A tyrosine sits on a loop of this Uma2 family endonuclease from bacteria, next to a hydrophobic patch and an exposed stretch of backbone. That is the surface a 67-residue minibinder is modelled to cover. Every structure and every change in binding here comes from computation, not experiment.

The target: MAVQHARHFRFTVEQYQRLAHEGYIAPDARVELIDGEIVEMSPIGERHNAVVDGITELLFERLGATVSLRIQGSVRLTEEIAPHPDISVMRRREDRYASGLPRPKDILLIIEVADSSLVFDRDEKALRYARYGIVEYWLVDLTHNVVLVHTDPTPEGYRSIEIRRRDDSWNPRSLPSLTVSGKDIFG

The starting binder: RRRSSGRQVIVDLVSEAGRSAELELPEDATLDDLIAEIEELKRDPEVQRSMILEGPYAPIEVYRLRQ

Predicted starting complex, target first:
């Protein structure tokens, strides 16, 4: 006899947005839509915020209007998955995506900052980004002071994961004229 | 007294104070059905009293608490 297990209501991105618009999700709630479920994100601290702010300043200074930036806002991977990355670098659009959430084909780079060791969350998020064609994903690991640079997405995951340290310099694949160093990120 | 039409569908509701409850909905429930159930729950005297005594409890929020 199978153990009874209730399943949760599965929200589409449109339903999720309606709930937020109509006041059923607090404006300051740190949530995202994952596989049709609205789930709470991990807590963040002051170092996380400082690193996100620093990367934001760097990207704005060096890229300017050649891209659109979304800071701590949603993107859309599927009809039931809308994660809430710390930073999304997207192709420039005149409306800045006011008409709809950015999709994988619009996204040049996703950056997520983690200030704890969240192995399972890290692996699951990377698998989803790869599965849905996010061409480049950076996990900024504040515990170990490294950046995990994920490229070459496949349905089974990223084929390339390279570690960048404080003394390293590198270029995003989609933004080859932008040179970033670990010192830019970690100080 | 509510009757389910076969299968249970559960939605987690979370207050600002961190209290949660689950709603049972029919398998074919729509978003409008969910919203109607939330609005009915808001009429519960215990929910209204909690909103007065424990600070901002409105709106009742729809999301899953992290374990």
């Amino acid at each position: 006899m199978a153990v009874q297990h209730a399943r949760h209501f599965r929200f589409t991105v449109e339903q999720y947005q309606r709930l937020a618009h109509e006041g059923y999700i607090a404006p300051d709630a740190r949530v995202e839509l994952i596989d049709g479920e609205i789930v709470e994100m991990s807590p963040i601290g002051e170092r996380h915020n400082a690193v996100v702010d620093g990367i934001t300043e760097l990207l704005f200074e060096r890229l300017g209007a050649t891209v659109s930036l979304r800071i701590q806002g949603s993107v859309r991977l599927t009809e039931e998955i809308a994660p809430h990355p710390d930073i999304s670098v997207m192709r420039r659009r005149e409306d800045r995506y006011a008409s709809g959430l950015p999709r994988p084909k619009d996204i040049l780079l996703i950056i997520e900052v983690a200030d704890s060791s969240l192995v399972f969350d890290r692996d699951e998020k990377a698998l989803r980004y790869a599965r849905y064609g996010i061409v480049e994903y950076w996990l900024v690991d504040l515990t170990h002071n490294v950046v995990l640079v994920h490229t070459d997405p496949t349905p089974e995951g990223y084929r390339s994961i390279e570690i960048r340290r404080r003394d390293d310099s590198w270029n995003p694949r989609s933004l080859p004229s932008l040179t970033v160093s670990g010192k830019d990120i970690f100080g | 007294r509510r009757r389910s039409s076969g299968r249970q569908v559960i939605v987690d509701l979370v207050s600002e104070a961190g209290r949660s409850a689950e709603l049972e909905l029919p398998e074919d429930a729509t978003l409008d059905d969910l919203i109607a159930e939330i609005e009915e729950l808001k009429r519960d005297p215990e929910v209204q009293r909690s909103m007065i005594l424990e600070g901002p409890y409105a709106p009742i929020e729809v999301y899953r608490l992290r374990q």

The tyrosine is target Y24. Binder I35, I38 and P59 rest against it, and binder E39 hydrogen-bonds to it. The binder's first helix also covers target F11 and L19, while its first strand pairs with the backbone of target R7 and F9. Each mutant is built from the best design so far, the incumbent, and compared with it.

Q: Do E22Q, G55S and I60K make the binder bind better?

A: No, predicted binding stays about the same, so the incumbent remains. Positions 22 and 55 have no stable target contact before or after. Loop residue I60 only grazes target Y24, and lysine loses even that. The pose shifts and binder P59 leaves the tyrosine, at no apparent net cost.

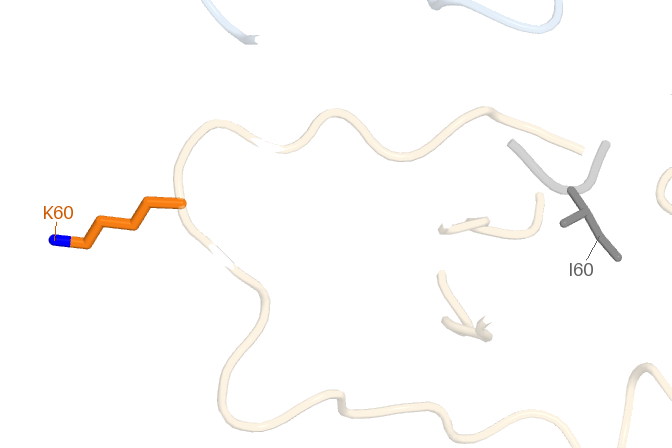
I60K, with the old binder laid onto the new pose; close-ups show old side chains in gray, new ones in orange and any nearby target residues in blue. In every panel, a dashed line is a polar contact in that particular model; the discussion ignores those that don't recur across predictions.

Q: A basic question, but what do V9T and E39V do to affinity?

A: They reduce predicted affinity sharply, leaving no reliable pose. In the incumbent, V9 leans on target F9 and E39 bonds to target Y24. Threonine makes the first contact more polar, and valine cannot form the second, so either swap could be responsible.

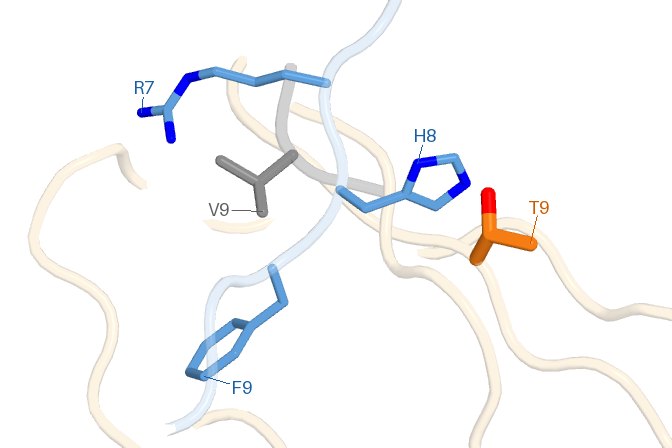
V9T, laid onto the earlier pose, beside target R7, H8 and F9.

Q: Do I10V, I52R and L53V make this a weaker binder?

A: No, a far stronger one by prediction, and it becomes the incumbent. The smaller V10 keeps the backbone bonds to target R7 and F9 and still touches target H8, though no longer A6. Loop positions 52 and 53 stay off the interface, while binder E61 replaces P59 against target Y24. These modest changes don't explain so large a gain.

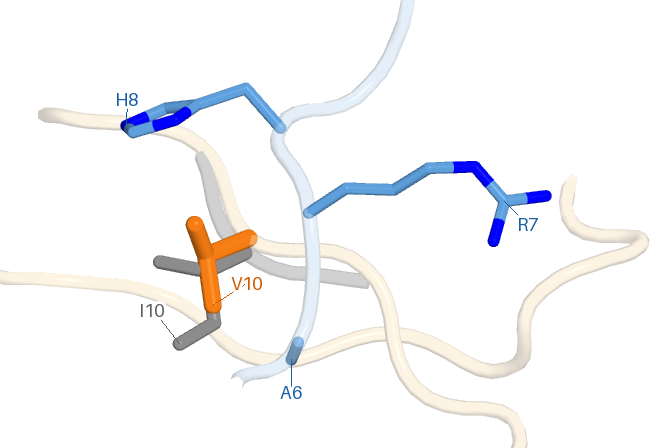
I10V beside target A6, R7 and H8.

Q: Can the L31T and R64Y mutant out-bind the incumbent?

A: No, it is predicted to tie, and is set aside. On the helix, T31 keeps leucine's contacts with target Q15 and R18 but loses F11 and L19. In the binder's tail loop, R64 gives up a salt bridge to target E37 and backbone bonds to target I38 and E40. The tyrosine instead nestles against target I25, A29, V31 and I38 and bonds to the backbone of A26, which may offset the losses.

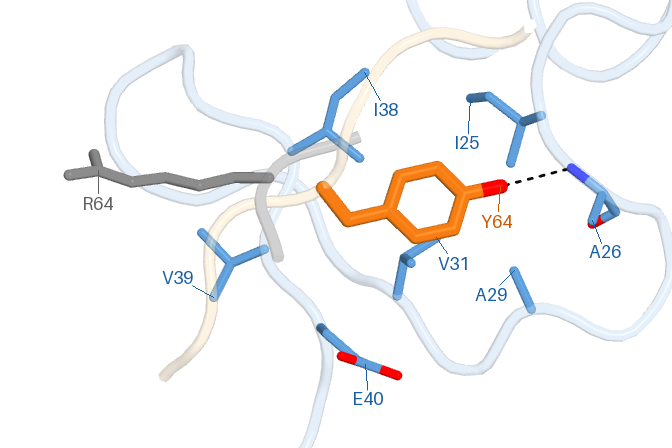
R64Y among target I25, A26, A29, V31 and I38.

Q: Can V11L, D12I and R66Y be regarded as beneficial for engaging the target?

A: No, they are predicted to be detrimental. L11 loses valine's hold on target F9 and F11, and nonpolar I12 cannot keep aspartate's hydrogen bond to target H8. The strand pairing also rearranges. In the tail, R66 lies against target E40 and bonds to it, whereas tyrosine only brushes it.

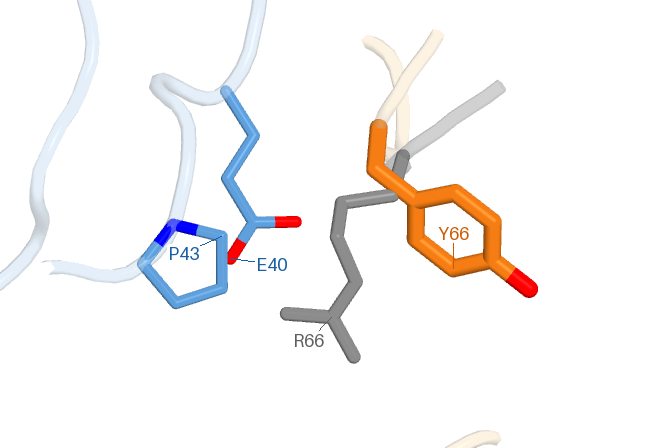
R66Y near target E40 and P43.

Q: Would the binder bind better or worse after V9P, L31F and A58N?

A: Far worse, the prediction says, with no dependable pose. Proline replaces a valine lying against target R7 and F9, and may distort the strand. L31 fits among target F11, Q15, R18 and L19, where phenylalanine may be too bulky. Loop residue A58 has no lasting contact to lose.

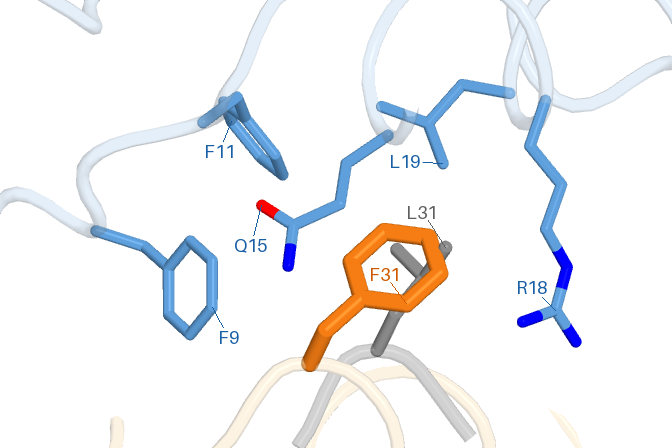
L31F with target F9, F11, Q15, R18 and L19.

Q: Quick one: do V9H and L34V improve binding?

A: No, computed binding is much worse, and the pose is uncertain. Histidine puts a polar ring where valine meets target F9, and shortening helix residue L34 may pull it away from target F11. Both plausibly weaken hydrophobic packing.

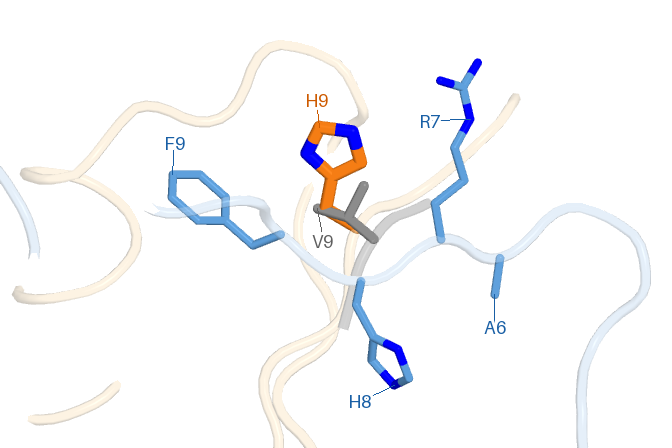
V9H with target A6, R7, H8 and F9.

Q: What do V62F and R64Q do to affinity?

A: They cut predicted affinity steeply. In the tail, F62 keeps valine's contacts with target F11 and L19 and its backbone bond to Y24, and adds packing against that tyrosine. Neutral Q64 still bonds to target I38 but loses the E37 salt bridge and the E40 backbone bond. The pose shifts, and binder V11 comes off target F11. Extra bulk, lost charge or both could be at fault.

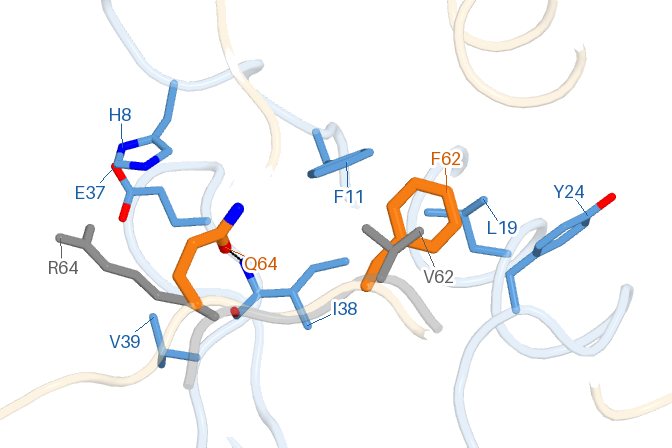
R64Q and V62F with target F11, L19, Y24, E37 and I38.

Q: Do D32W and V62M weaken the binder?

A: Yes, it is predicted to be far weaker, and cannot be placed with confidence. Tryptophan cannot reproduce the salt bridge from helix residue D32 to target R18. Long, flexible methionine may also fit against target F11 and L19 less neatly than valine.

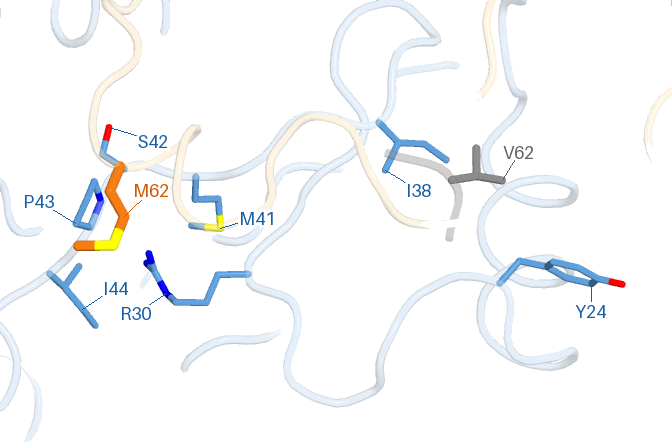
V62M, laid onto the earlier pose, with target Y24, R30, I38 and M41.

Q: Can the D33E and E54S mutant out-bind the incumbent?

A: Yes, it is predicted to, and it takes over. Neither helix position 33 nor loop position 54 holds a target contact, before or after. Elsewhere, binder V10 now reaches target A6, and binder E61 gains a hydrogen bond to the backbone of target A26. The benefit seems indirect.

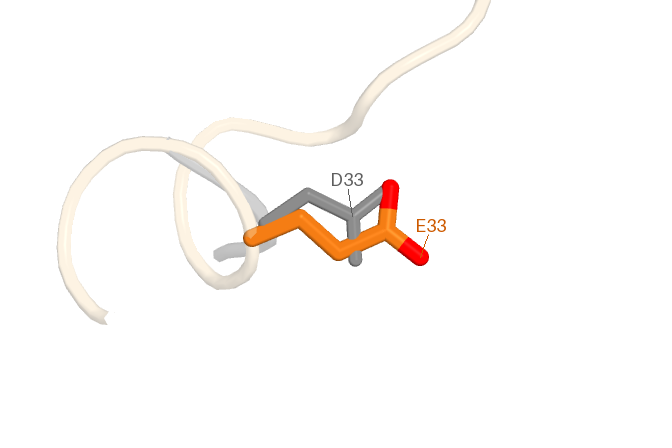
D33E, with no target residue near enough to draw.

Q: Are L34M, R64N and R66P beneficial for engaging the target?

A: No, modelled binding falls. M34 reaches target F9 as well as F11, but the tail loosens. N64 keeps a backbone bond to target I38 while losing the links to E37 and E40. P66 drops all of arginine's contacts: hydrogen bonds to target E40 and S42 and a salt bridge to target D121. Those losses probably outweigh the added packing.

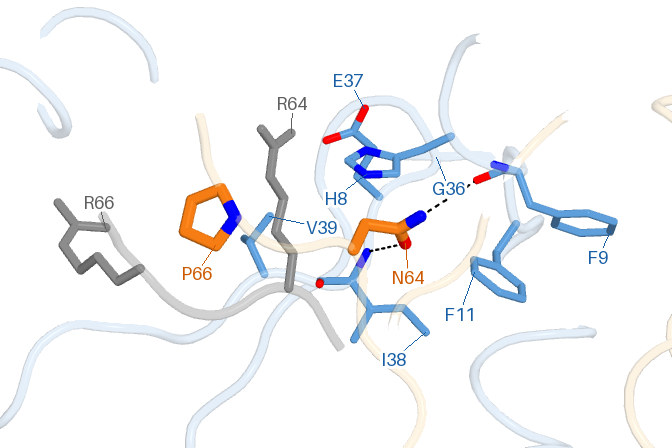
R64N and R66P with target H8, E37, I38 and V39.

Q: Would binding be better or worse after D12A, M51F and E61R?

A: Much worse, by prediction. Alanine removes the bond to target H8, and position 51, on the second helix, stays out of contact. R61 finds a salt bridge with target D28 but loses glutamate's contact with Y24 and its bond to A26. Binder R64 and R66 also lose backbone bonds to target E40, so the new charge pair seems poor compensation.

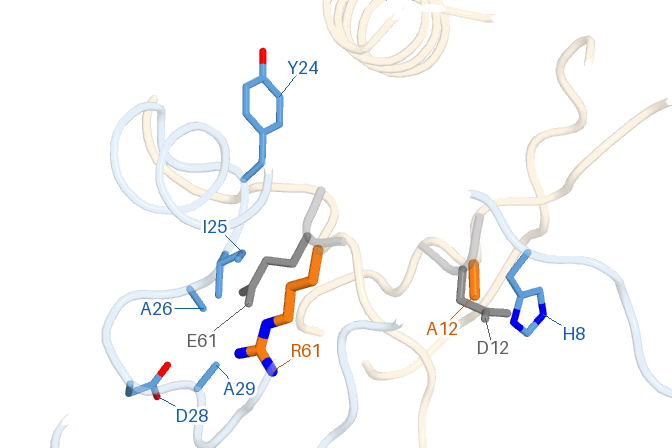
E61R and D12A with target H8, Y24, A26 and D28.

Q: Do A29P, D32W and R64S tighten binding?

A: No, predicted binding drops a long way, and no trustworthy pose emerges. Binder loop residue A29 only skims target F9, but D32 and R64 form salt bridges with target R18 and E37. Removing both charges is a plausible cause, though proline could also strain the loop.

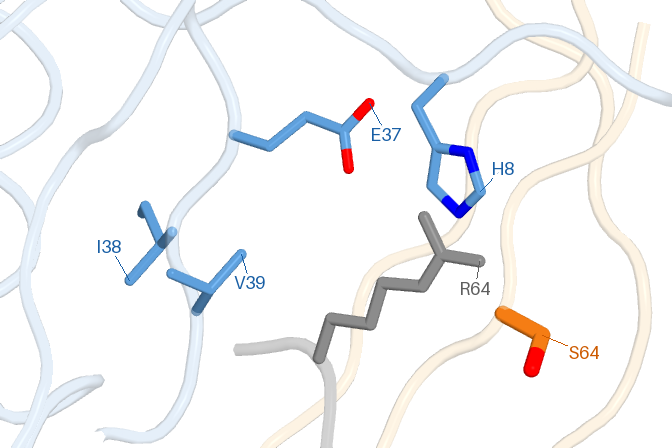
R64S, laid onto the earlier pose, with target H8, E37, I38 and V39.

Q: What happens to affinity with E61D and R66G?

A: It is predicted to fall heavily. D61 has the same charge with less reach, and although it still touches target A26, it loses the hydrogen bond there and the contact with Y24. Glycine gives up arginine's grip on target E40, S42 and D121, and may make the tail floppier.

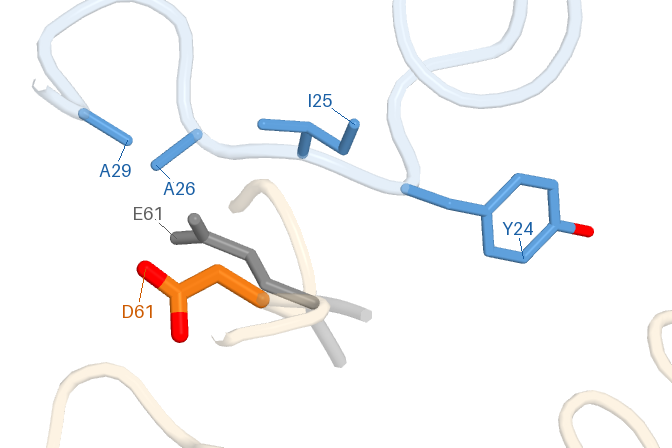
E61D beside target Y24, I25, A26 and A29.

Q: Do V10T, I60Y and E61M make a weaker binder?

A: Yes, a far weaker one is predicted. T10 keeps the backbone pairing but stops packing against target A6 and H8, and binder D12 loses its bond to that histidine. Y60, like isoleucine, hardly meets the target. M61 lies along target Y24, I25 and A26 but lacks glutamate's hydrogen bond. The damage could come from strand, loop or both.

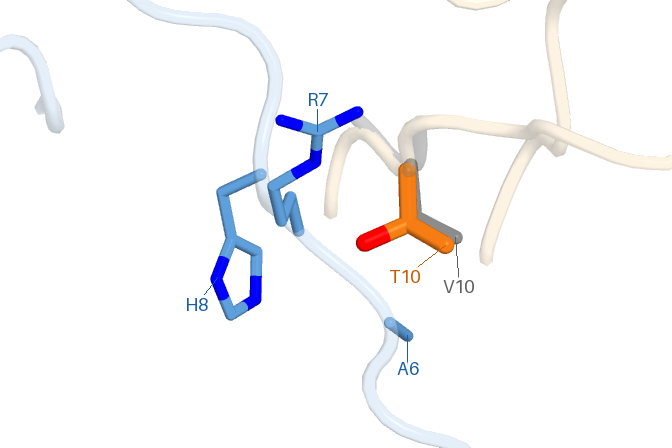
V10T beside target A6, R7 and H8.

The best design carries I10V, D33E, I52R, L53V and E54S. It has a confidently modelled interface and is predicted to bind far better than the start.

Its sequence: RRRSSGRQVVVDLVSEAGRSAELELPEDATLDELIAEIEELKRDPEVQRSMRVSGPYAPIEVYRLRQ

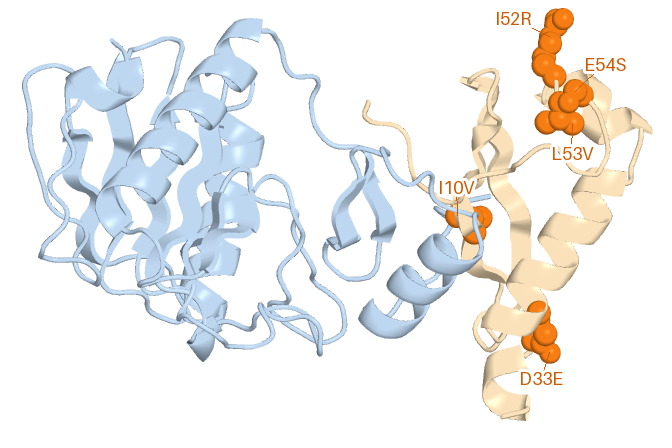
The final complex, with the target pale blue, the binder pale orange and side chains that differ from the start as orange spheres.

So what does this target want? The predictions favor a binder strand paired with target R7 and F9, with valines at 9 to 11 and D12 bonding to target H8. On the helix, they favor aliphatic side chains at 34, 35 and 38 over target F11, L19 and Y24, with acids at 32 and 39 for target R18 and Y24. In the tail, they favor glutamate at 61 to reach the backbone of target A26, a compact valine at 62, Y63 against target V31 and I38, and arginines at 64 and 66 facing target E37 and D121. Binder L31 covers the hydrophobic patch too, though threonine there is tolerated alongside tyrosine at 64.

They disfavor mutants with polar residues or proline at 9, extra bulk at 62, tryptophan at 32, or replacements at 12, 61 or 66. Because the swaps come in groups, these are patterns rather than verdicts on any single residue.